Interviewer: The binder covers a patch of loops and neighbouring strands on a bacterial protein of the glyoxalase/bleomycin resistance/extradiol dioxygenase family.

The target is: MKPQSILETVLYANSIDEAVWFYHEVLGLDMPAGQSNLMTLFRIDANQVLLIFDPKISDQPGRGVPSHGARGPGHIGLGIQLSDYQAWLDRLSEHGIAIEKEIEWERSYLAKSIYFRDPSGNSVELITTDIWK

The starting nanobody is: QVQLQESGGGLVQAGGSLRLSCAASGTTSGIDATGWYRQAPGKERELVAGIYSNGYTTYADSVKGRFTISRDNAKNTVYLQMNSLKPEDTAVYYCAVALDLLLHVRGRIDYWGQGTQVTVSS

In silico complex, binder last:
């Protein structure tokens, strides 16, 4: 018996508004629930969401669920199609996002990553979707 | 504990306007979202409009452009301005509070008001 999948992934942000700009406007993720001072939610696919919390609020007692609020830079890898790789580089450049690193992986097929930072210093990776097969 | 008191319901002719008020009292500092729901006879309760702690607002498609939700933080009161009312808007309107937007999205409301009747005659 084991868990079937990751349903929720959490990153923490200094500003929910800046995270909305970055993940919704720059990265194009759907934002079906809107936002509050506590958090926002982005849909990744049918069953998976990215949750962004302000840890100064989420780590306080008295929420309807147990508190949490990590500090320091987190990391997330988001899958992209290899055919869109250059288009992602162009889009990041258009929004003034500095590329921290590009990696071509040692595989029998072409697999690549783009690393950059969100406004809160979290490490964000766009990675071609077949990397974990 | 949060207590909610709605007011402003009543009978109005089609094309008219009403303003609903939801006054919150008690431990209100943790409110993350406040919304208006409505339930017509024989129908399920549906979200009409919501306002979140950062001021973001959302509306049901059926009321966009006609209804406006707003908040007076000094009075701990949320308003629903309802313009261009239609007979289809006839329902009991409930104020609702969520202490956590994530829980609200998953379908949890922490506190409900008692409801106020809105009747729109043709």
């Amino acid at each position: 018996m084991k868990p079937q999948s990751i349903l929720e992934t959490v990153l923490y942000a200094n500003s929910i508004d800046e995270a909305v700009w970055f993940y919704h406007e720059v990265l194009g993720l759907d934002m079906p629930a809107g936002q509050s001072n506590l958090m926002t939610l982005f849909r990744i696919d049918a069953n998976q969401v990215l949750l962004i919390f302000d840890p100064k609020i989420s780590d306080q007692p008295g929420r309807g669920v147990p508190s949490h609020g990590a500090r320091g830079p987190g990391h997330i890898g988001l899958g992209i199609q290899l055919s869109d790789y250059q288009a992602w580089l162009d889009r990041l450049s258009e929004h003034g996002i500095a590329i921290e690193k590009e990696i071509e992986w040692e595989r029998s097929y072409l697999a690549k990553s783009i690393y950059f930072r969100d406004p809160s210093g979290n490490s964000v990776e766009l990675i071609t979707t077949d990397i974990w097969k | 504990q949060v207590q909610l008191q709605e007011s402003g319901g009543g009978l109005v002719q089609a094309g008219g306007s009403l303003r609903l008020s939801c006054a919150a009292s008690g431990t209100t500092s943790g409110i993350d979202a406040t919304g208006w729901y409505r339930q017509a006879p024989g129908k399920e309760r549906e979200l009409v409009a919501g306002i979140y702690s950062n001021g973001y607002t959302t509306y049901a498609d059926s009321v966009k452009g006609r209804f406006t939700i707003s908040r007076d933080n000094a009075k701990n009161t949320v308003y629903l301005q309802m313009n261009s009312l239609k007979p289809e808007d006839t329902a009991v309107y409930y104020c609702a509070v969520a202490l956590d937007l994530l829980l609200h999205v998953r379908g949890r409301i922490d506190y409900w008001g008692q409801g106020t009747q809105v009747t729109v005659s043709s």

How do they meet?

Designer: The structures are models, and every verdict on binding is a prediction drawn from them, not a measurement. Numbering runs sequentially along each chain, without an antibody scheme. The binder's CDR1 and CDR2 lie along the target loop from Gly34 to Asn37. CDR3 reaches the target's strand residues Met39 and Leu51, and forms salt bridges with its Arg63 and Glu8.

Interviewer: The first round changes Leu101 to Phe and Arg106 to Tyr, both in CDR3. What happens?

Designer: The design ranks worse. Leu101 normally rests against the target's Gln35, Ser36 and Met39, while Arg106 pairs with its Glu8. The variant cannot be placed reliably. Added bulk or lost charge could be responsible.

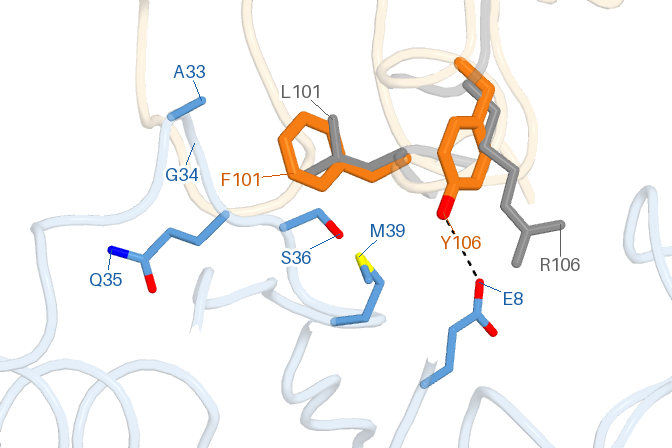
Leu101 to Phe and Arg106 to Tyr near the target's Glu8, Gln35 and Met39, with old side chains gray, new ones orange and target residues blue. Each close-up shows one of several predicted models, with close polar atoms joined by dashes; the text counts only contacts that most of the models share.

Interviewer: What about Leu101 to Gly with Leu103 to Ile?

Designer: That ranks far worse, with no dependable model of the complex. Glycine removes the side chain that meets the target's Met39, probably a bigger disturbance than reshaping the leucine beside its Gly64.

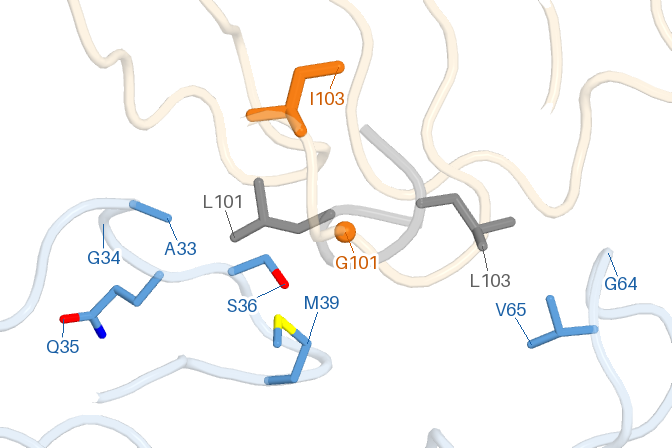
Leu101 to Gly and Leu103 to Ile, with the target's Ser36, Met39 and Gly64.

Interviewer: And Asp100 to Asn with Arg106 to Ser?

Designer: Far worse again. These residues make the salt bridges to the target's Arg63 and Glu8, and both replacements are neutral. The binder's position becomes uncertain, which suggests that at least one charge pair matters.

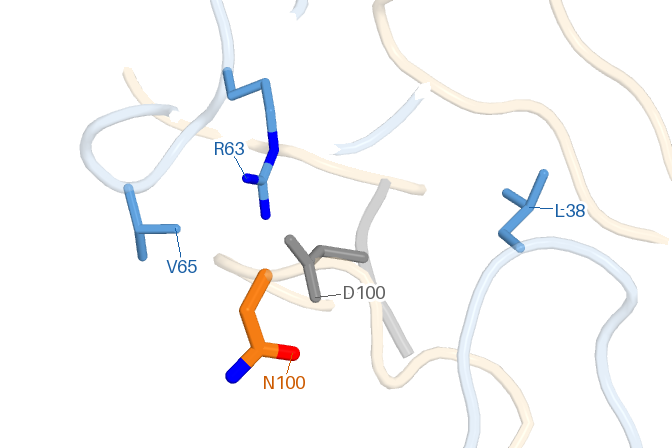
Asp100 to Asn beside the target's Leu38, Arg63 and Val65.

Interviewer: In CDR2, how does Tyr52 to Phe fare?

Designer: It ranks about the same. The ring still lies against the target's Gln35 and Ser36 and adds Gly34, so the hydroxyl seems dispensable. The starting sequence remains the working design.

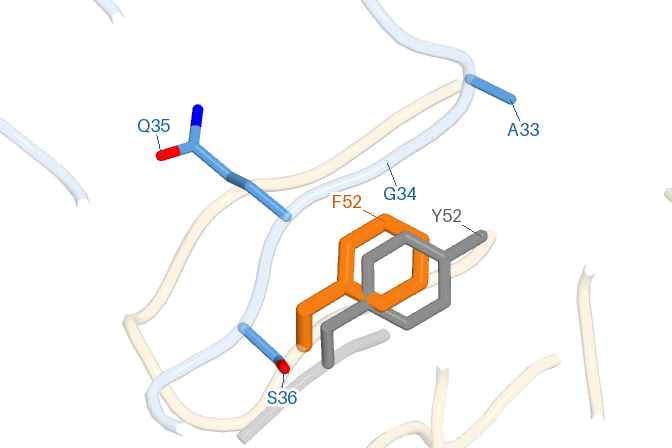
Tyr52 to Phe along the target's Gly34, Gln35 and Ser36.

Interviewer: Back in CDR3, what does Leu102 to Tyr do?

Designer: It ranks better and becomes the working design. Leucine touches the target's Met39 and Leu51. Tyrosine keeps both, reaches its Phe53 and Val65, and hydrogen-bonds to its Glu8. A ring tipped with a hydroxyl plausibly suits this greasy patch with an acid at its edge.

Elsewhere, the binder's Asn54 and Tyr56 gain hydrogen bonds to the target's Asp17 and Pro32 backbone, respectively, while the binder's Val105 loses its contact with target Ala33.

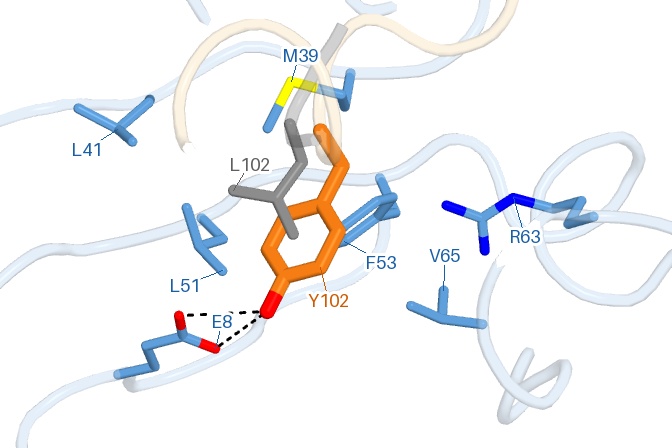
Leu102 to Tyr among the target's Glu8, Met39, Leu51, Phe53 and Val65.

Interviewer: Next come Ser53 to Val, in CDR2, and Tyr102 to Arg.

Designer: Together they rank far worse, and no trustworthy arrangement emerges. Valine lacks the hydroxyl with which Ser53 can bond to the target's Asn37 backbone. Arginine might pair with the target's Glu8, but it would also put a charge among hydrophobic side chains.

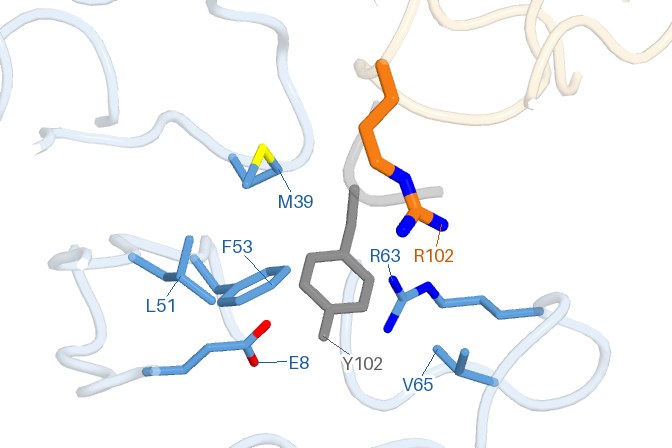
Tyr102 to Arg, overlaid on the earlier design's pose, near the target's Glu8, Met39 and Phe53.

Interviewer: Suppose Leu101 goes to Asp and Leu103 to Thr?

Designer: The result ranks far worse. Thr103 still meets the target's Gly64, and Asp101 keeps its Ser36 and Met39 but loses Gln35. The binder's Ser53 and Asn54 also lose their hydrogen bonds to the target. Polar replacements in CDR3 may be unsettling CDR2 as well.

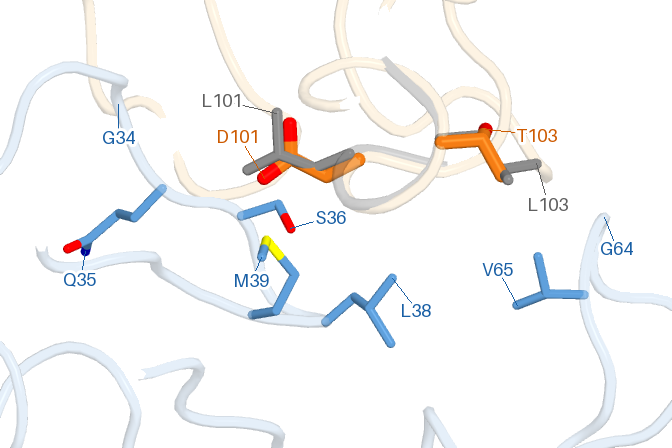
Leu101 to Asp and Leu103 to Thr, with the target's Ser36, Met39 and Gly64.

Interviewer: How about Leu101 to Gly with Tyr102 to Leu?

Designer: This also ranks far worse, and the docking is unreliable. It gives up the tyrosine's bond to the target's Glu8 and shrinks both side chains covering its Met39. Leucine at 102 docks well in the starting design, so glycine is the likelier reason for the uncertain fit.

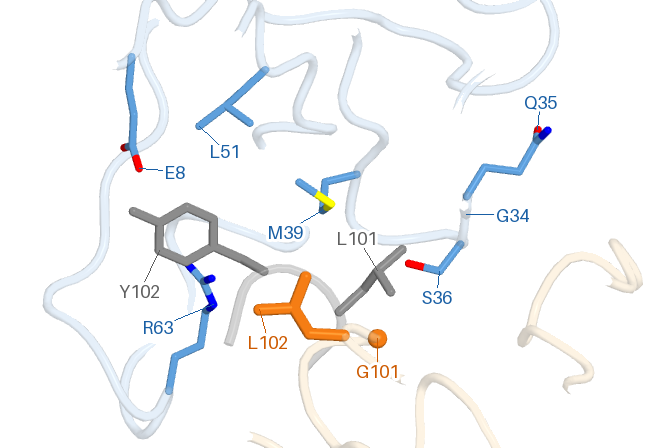
Tyr102 to Leu and Leu101 to Gly, overlaid on the earlier design's pose, around the target's Glu8, Met39 and Leu51.

Interviewer: Then Ser53 to Pro with Asp100 to Ser?

Designer: The ranking is far worse, without a credible placement. Proline has no hydroxyl or backbone NH to offer the target's Asn37, and serine cannot form a salt bridge with its Arg63. Either loss might be enough.

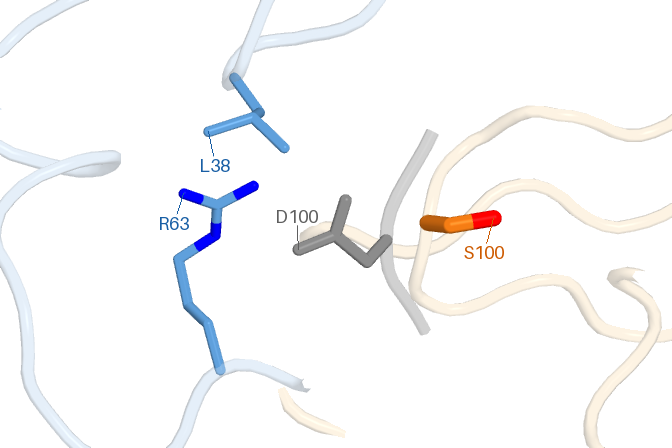
Asp100 to Ser, overlaid on the earlier design's pose, beside the target's Leu38 and Arg63.

Interviewer: What comes of Asp32 to Gly, in CDR1, with Tyr56 to Trp, in CDR2?

Designer: They rank far worse. Asp32 hydrogen-bonds to the target's Ser36, while Tyr56 lies against its Met31, Gly34 and Gln35 and bonds to its Pro32 backbone. Glycine drops one bond and tryptophan may crowd the loop, but the model is too uncertain to show it.

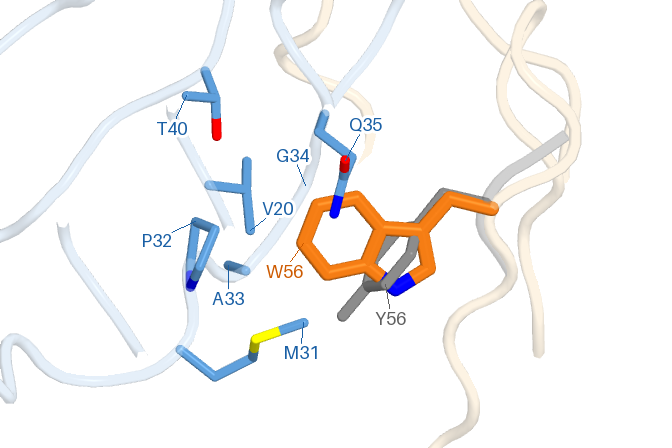
Tyr56 to Trp, overlaid on the earlier design's pose, near the target's Met31, Pro32, Gly34 and Gln35.

Interviewer: And Leu103 to Ile with Val105 to Phe, both in CDR3?

Designer: This pair ranks better, and both mutations join the working design. Val105 only grazes the target's Leu41, whereas phenylalanine settles against its Ala33, Gly34, Met39 and Leu41. Ile103 adds the target's Val65 to the Gly64 contact. The binder's Ser53 and Asn54 also engage target Asn37 more fully, though Tyr56 loses its bond to target Pro32. Fuller hydrophobic coverage probably helps, but neither mutation can take the credit alone.

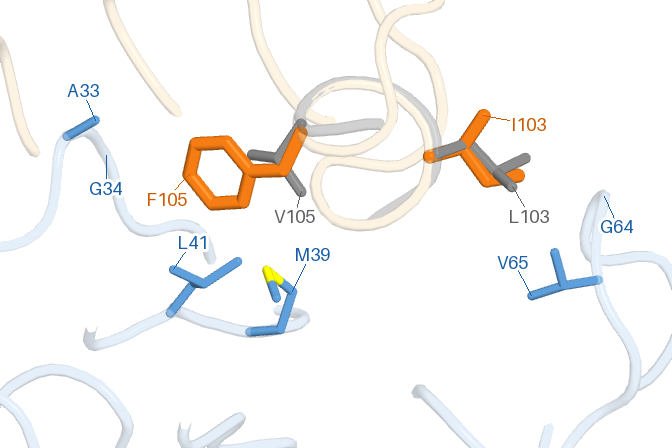
Val105 to Phe and Leu103 to Ile, with the target's Met39, Leu41, Gly64 and Val65.

Interviewer: What does Asp100 to Glu do alone?

Designer: It ranks worse. Glutamate keeps the salt bridge to the target's Arg63, lies against that residue and adds a bond to its Gly64 backbone. However, the binder's Ser53 loses some of its contact with target Asn37. The longer side chain may shift the binder, so a local gain costs something farther away.

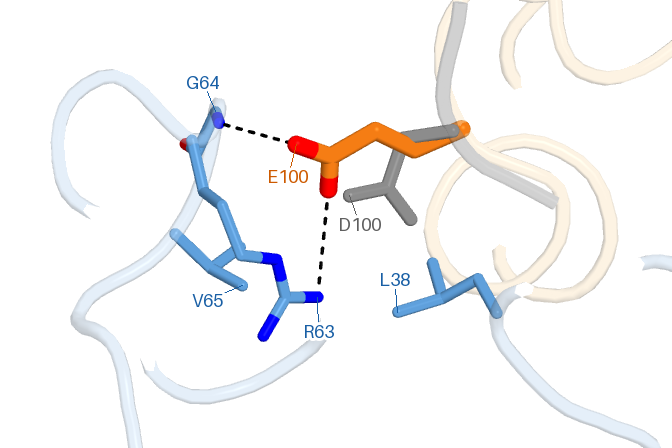
Asp100 to Glu beside the target's Arg63 and Gly64.

Interviewer: Tyr52 to Phe comes up again, on this newer background. How does it do?

Designer: The ranking is essentially unchanged. Either ring covers the target's Gly34, Gln35 and Ser36, and the working design keeps tyrosine.

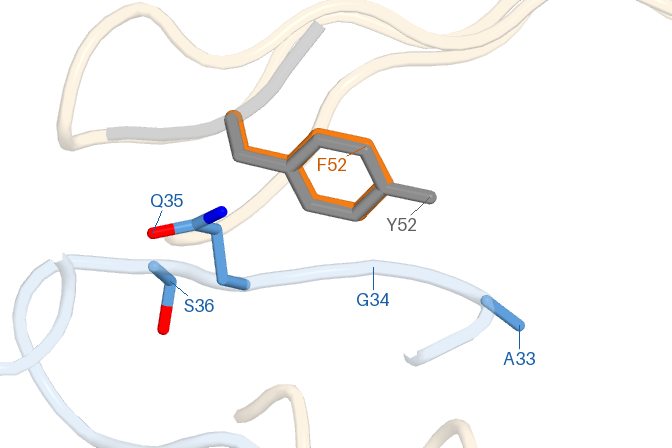
Tyr52 to Phe next to the target's Ala33, Gly34, Gln35 and Ser36.

Interviewer: What about Asn54 to Gly with Ile103 to Tyr?

Designer: That combination ranks far worse. Asn54 hydrogen-bonds to the target's Asp17 and Gln35 and sits against its loop, whereas glycine just brushes Asn37 there. Tyr103 keeps the contacts with the target's Gly64 and Val65 and bonds to both backbones. Losing the asparagine looks the likelier cause, although the larger ring could contribute.

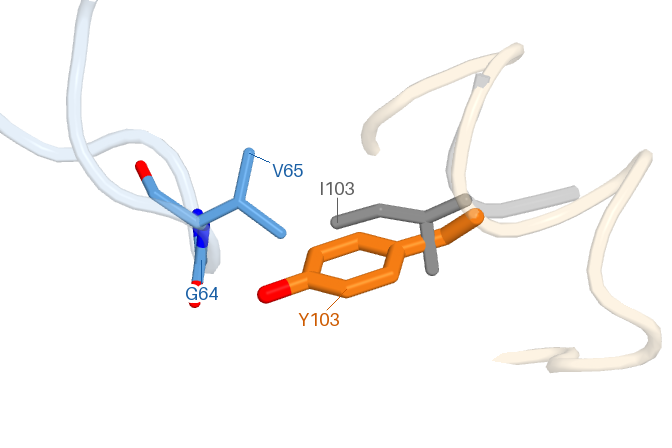
Ile103 to Tyr beside the target's Gly64 and Val65.

Interviewer: Now the binder's Ala33 goes to Leu, in CDR1, and Thr58 to Ser, in CDR2.

Designer: The design ranks better, so both are carried forward. The contacts do not explain why. The binder's position 33 has no consistent target contact before or after, and position 58 only skims the target's own Ala33, which the binder's Phe105 no longer meets.

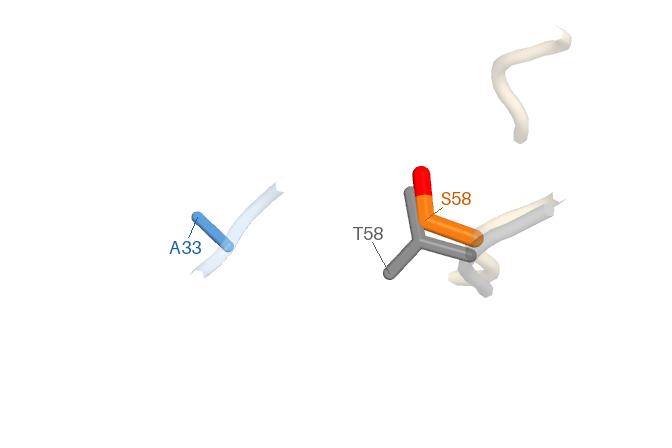
Thr58 to Ser near the target's Ala33.

Interviewer: How do Asp32 to Tyr and Phe105 to Arg fare?

Designer: They rank far worse, leaving the binder's placement in doubt. The aspartate that bonds to the target's Ser36 is gone, and a charged side chain replaces the ring against its Gly34, Met39 and Leu41. Both are plausible costs.

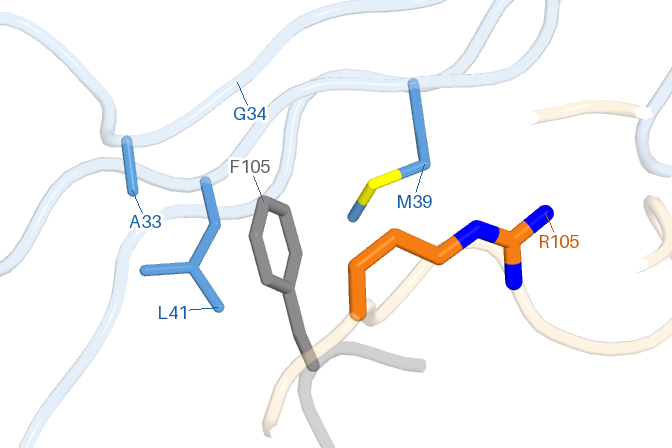
Phe105 to Arg, overlaid on the earlier design's pose, near the target's Gly34, Met39 and Leu41.

Interviewer: And Tyr52 to His with Leu101 to Tyr?

Designer: That variant ranks far worse. Tyr52 by now bonds to the target's Ala33 backbone. Histidine bonds to its Gln35 backbone instead and loses Gly34. Tyr101 keeps the target's Ser36 and Met39 but loses Gln35, as does the hydrogen bond from the binder's Asn54. The fit around that loop appears disturbed, by either mutation or both.

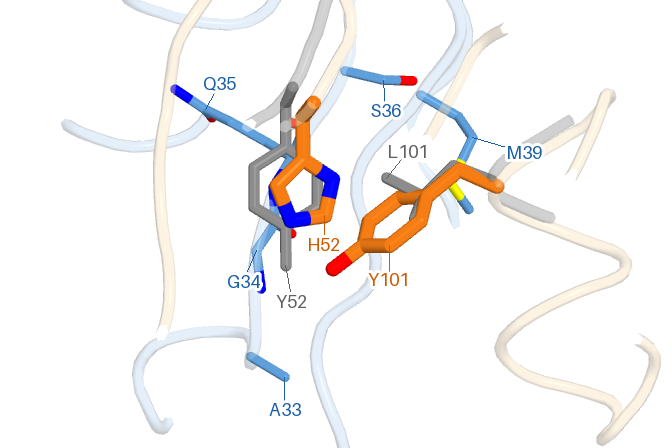
Leu101 to Tyr and Tyr52 to His, with the target's Gly34, Gln35, Ser36 and Met39.

Interviewer: Which design is best overall?

Designer: The one carrying Ala33 to Leu, Thr58 to Ser, Leu102 to Tyr, Leu103 to Ile and Val105 to Phe. It ranks far better than the start, and its interface is predicted with confidence.

Its sequence is: QVQLQESGGGLVQAGGSLRLSCAASGTTSGIDLTGWYRQAPGKERELVAGIYSNGYTSYADSVKGRFTISRDNAKNTVYLQMNSLKPEDTAVYYCAVALDLYIHFRGRIDYWGQGTQVTVSS

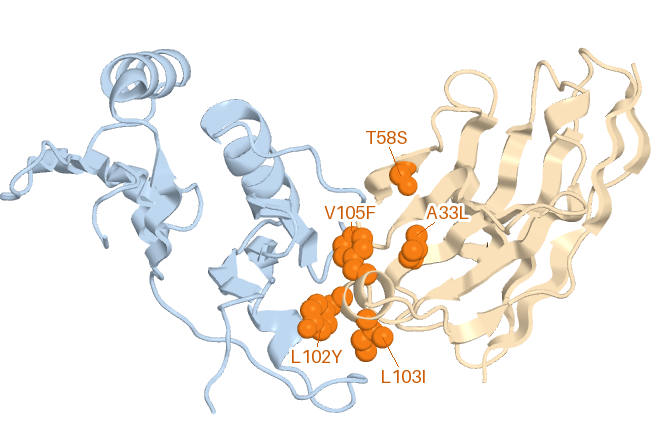
The whole final complex, with the target pale blue, the binder pale orange and side chains that differ from the start as orange spheres.

Interviewer: So what does this target want from a binder?

Designer: The predictions favor a hydrophobic CDR3 over the target's strands and adjoining loops. That means tyrosine at 102, covering Met39, Leu51 and Phe53 while bonding to Glu8, flanked by Leu101 and Ile103, with Phe105 over Met39 and Leu41. On either side, the binder's Asp100 and Arg106 pair with the target's Arg63 and Glu8.

Along the target loop from Gly34 to Asn37, they favor a tyrosine or phenylalanine ring at binder position 52, the ring of Tyr56, and compact hydrogen-bonding residues at Asp32, Ser53 and Asn54.

The mutations to avoid appear to be those that put charge into the hydrophobic cluster, replace Leu101, neutralize the salt bridges, lengthen Asp100 or strip the polar groups facing the loop. Of these, only the Asp100 lengthening is seen alone, so the other warnings are inferences from paired mutations.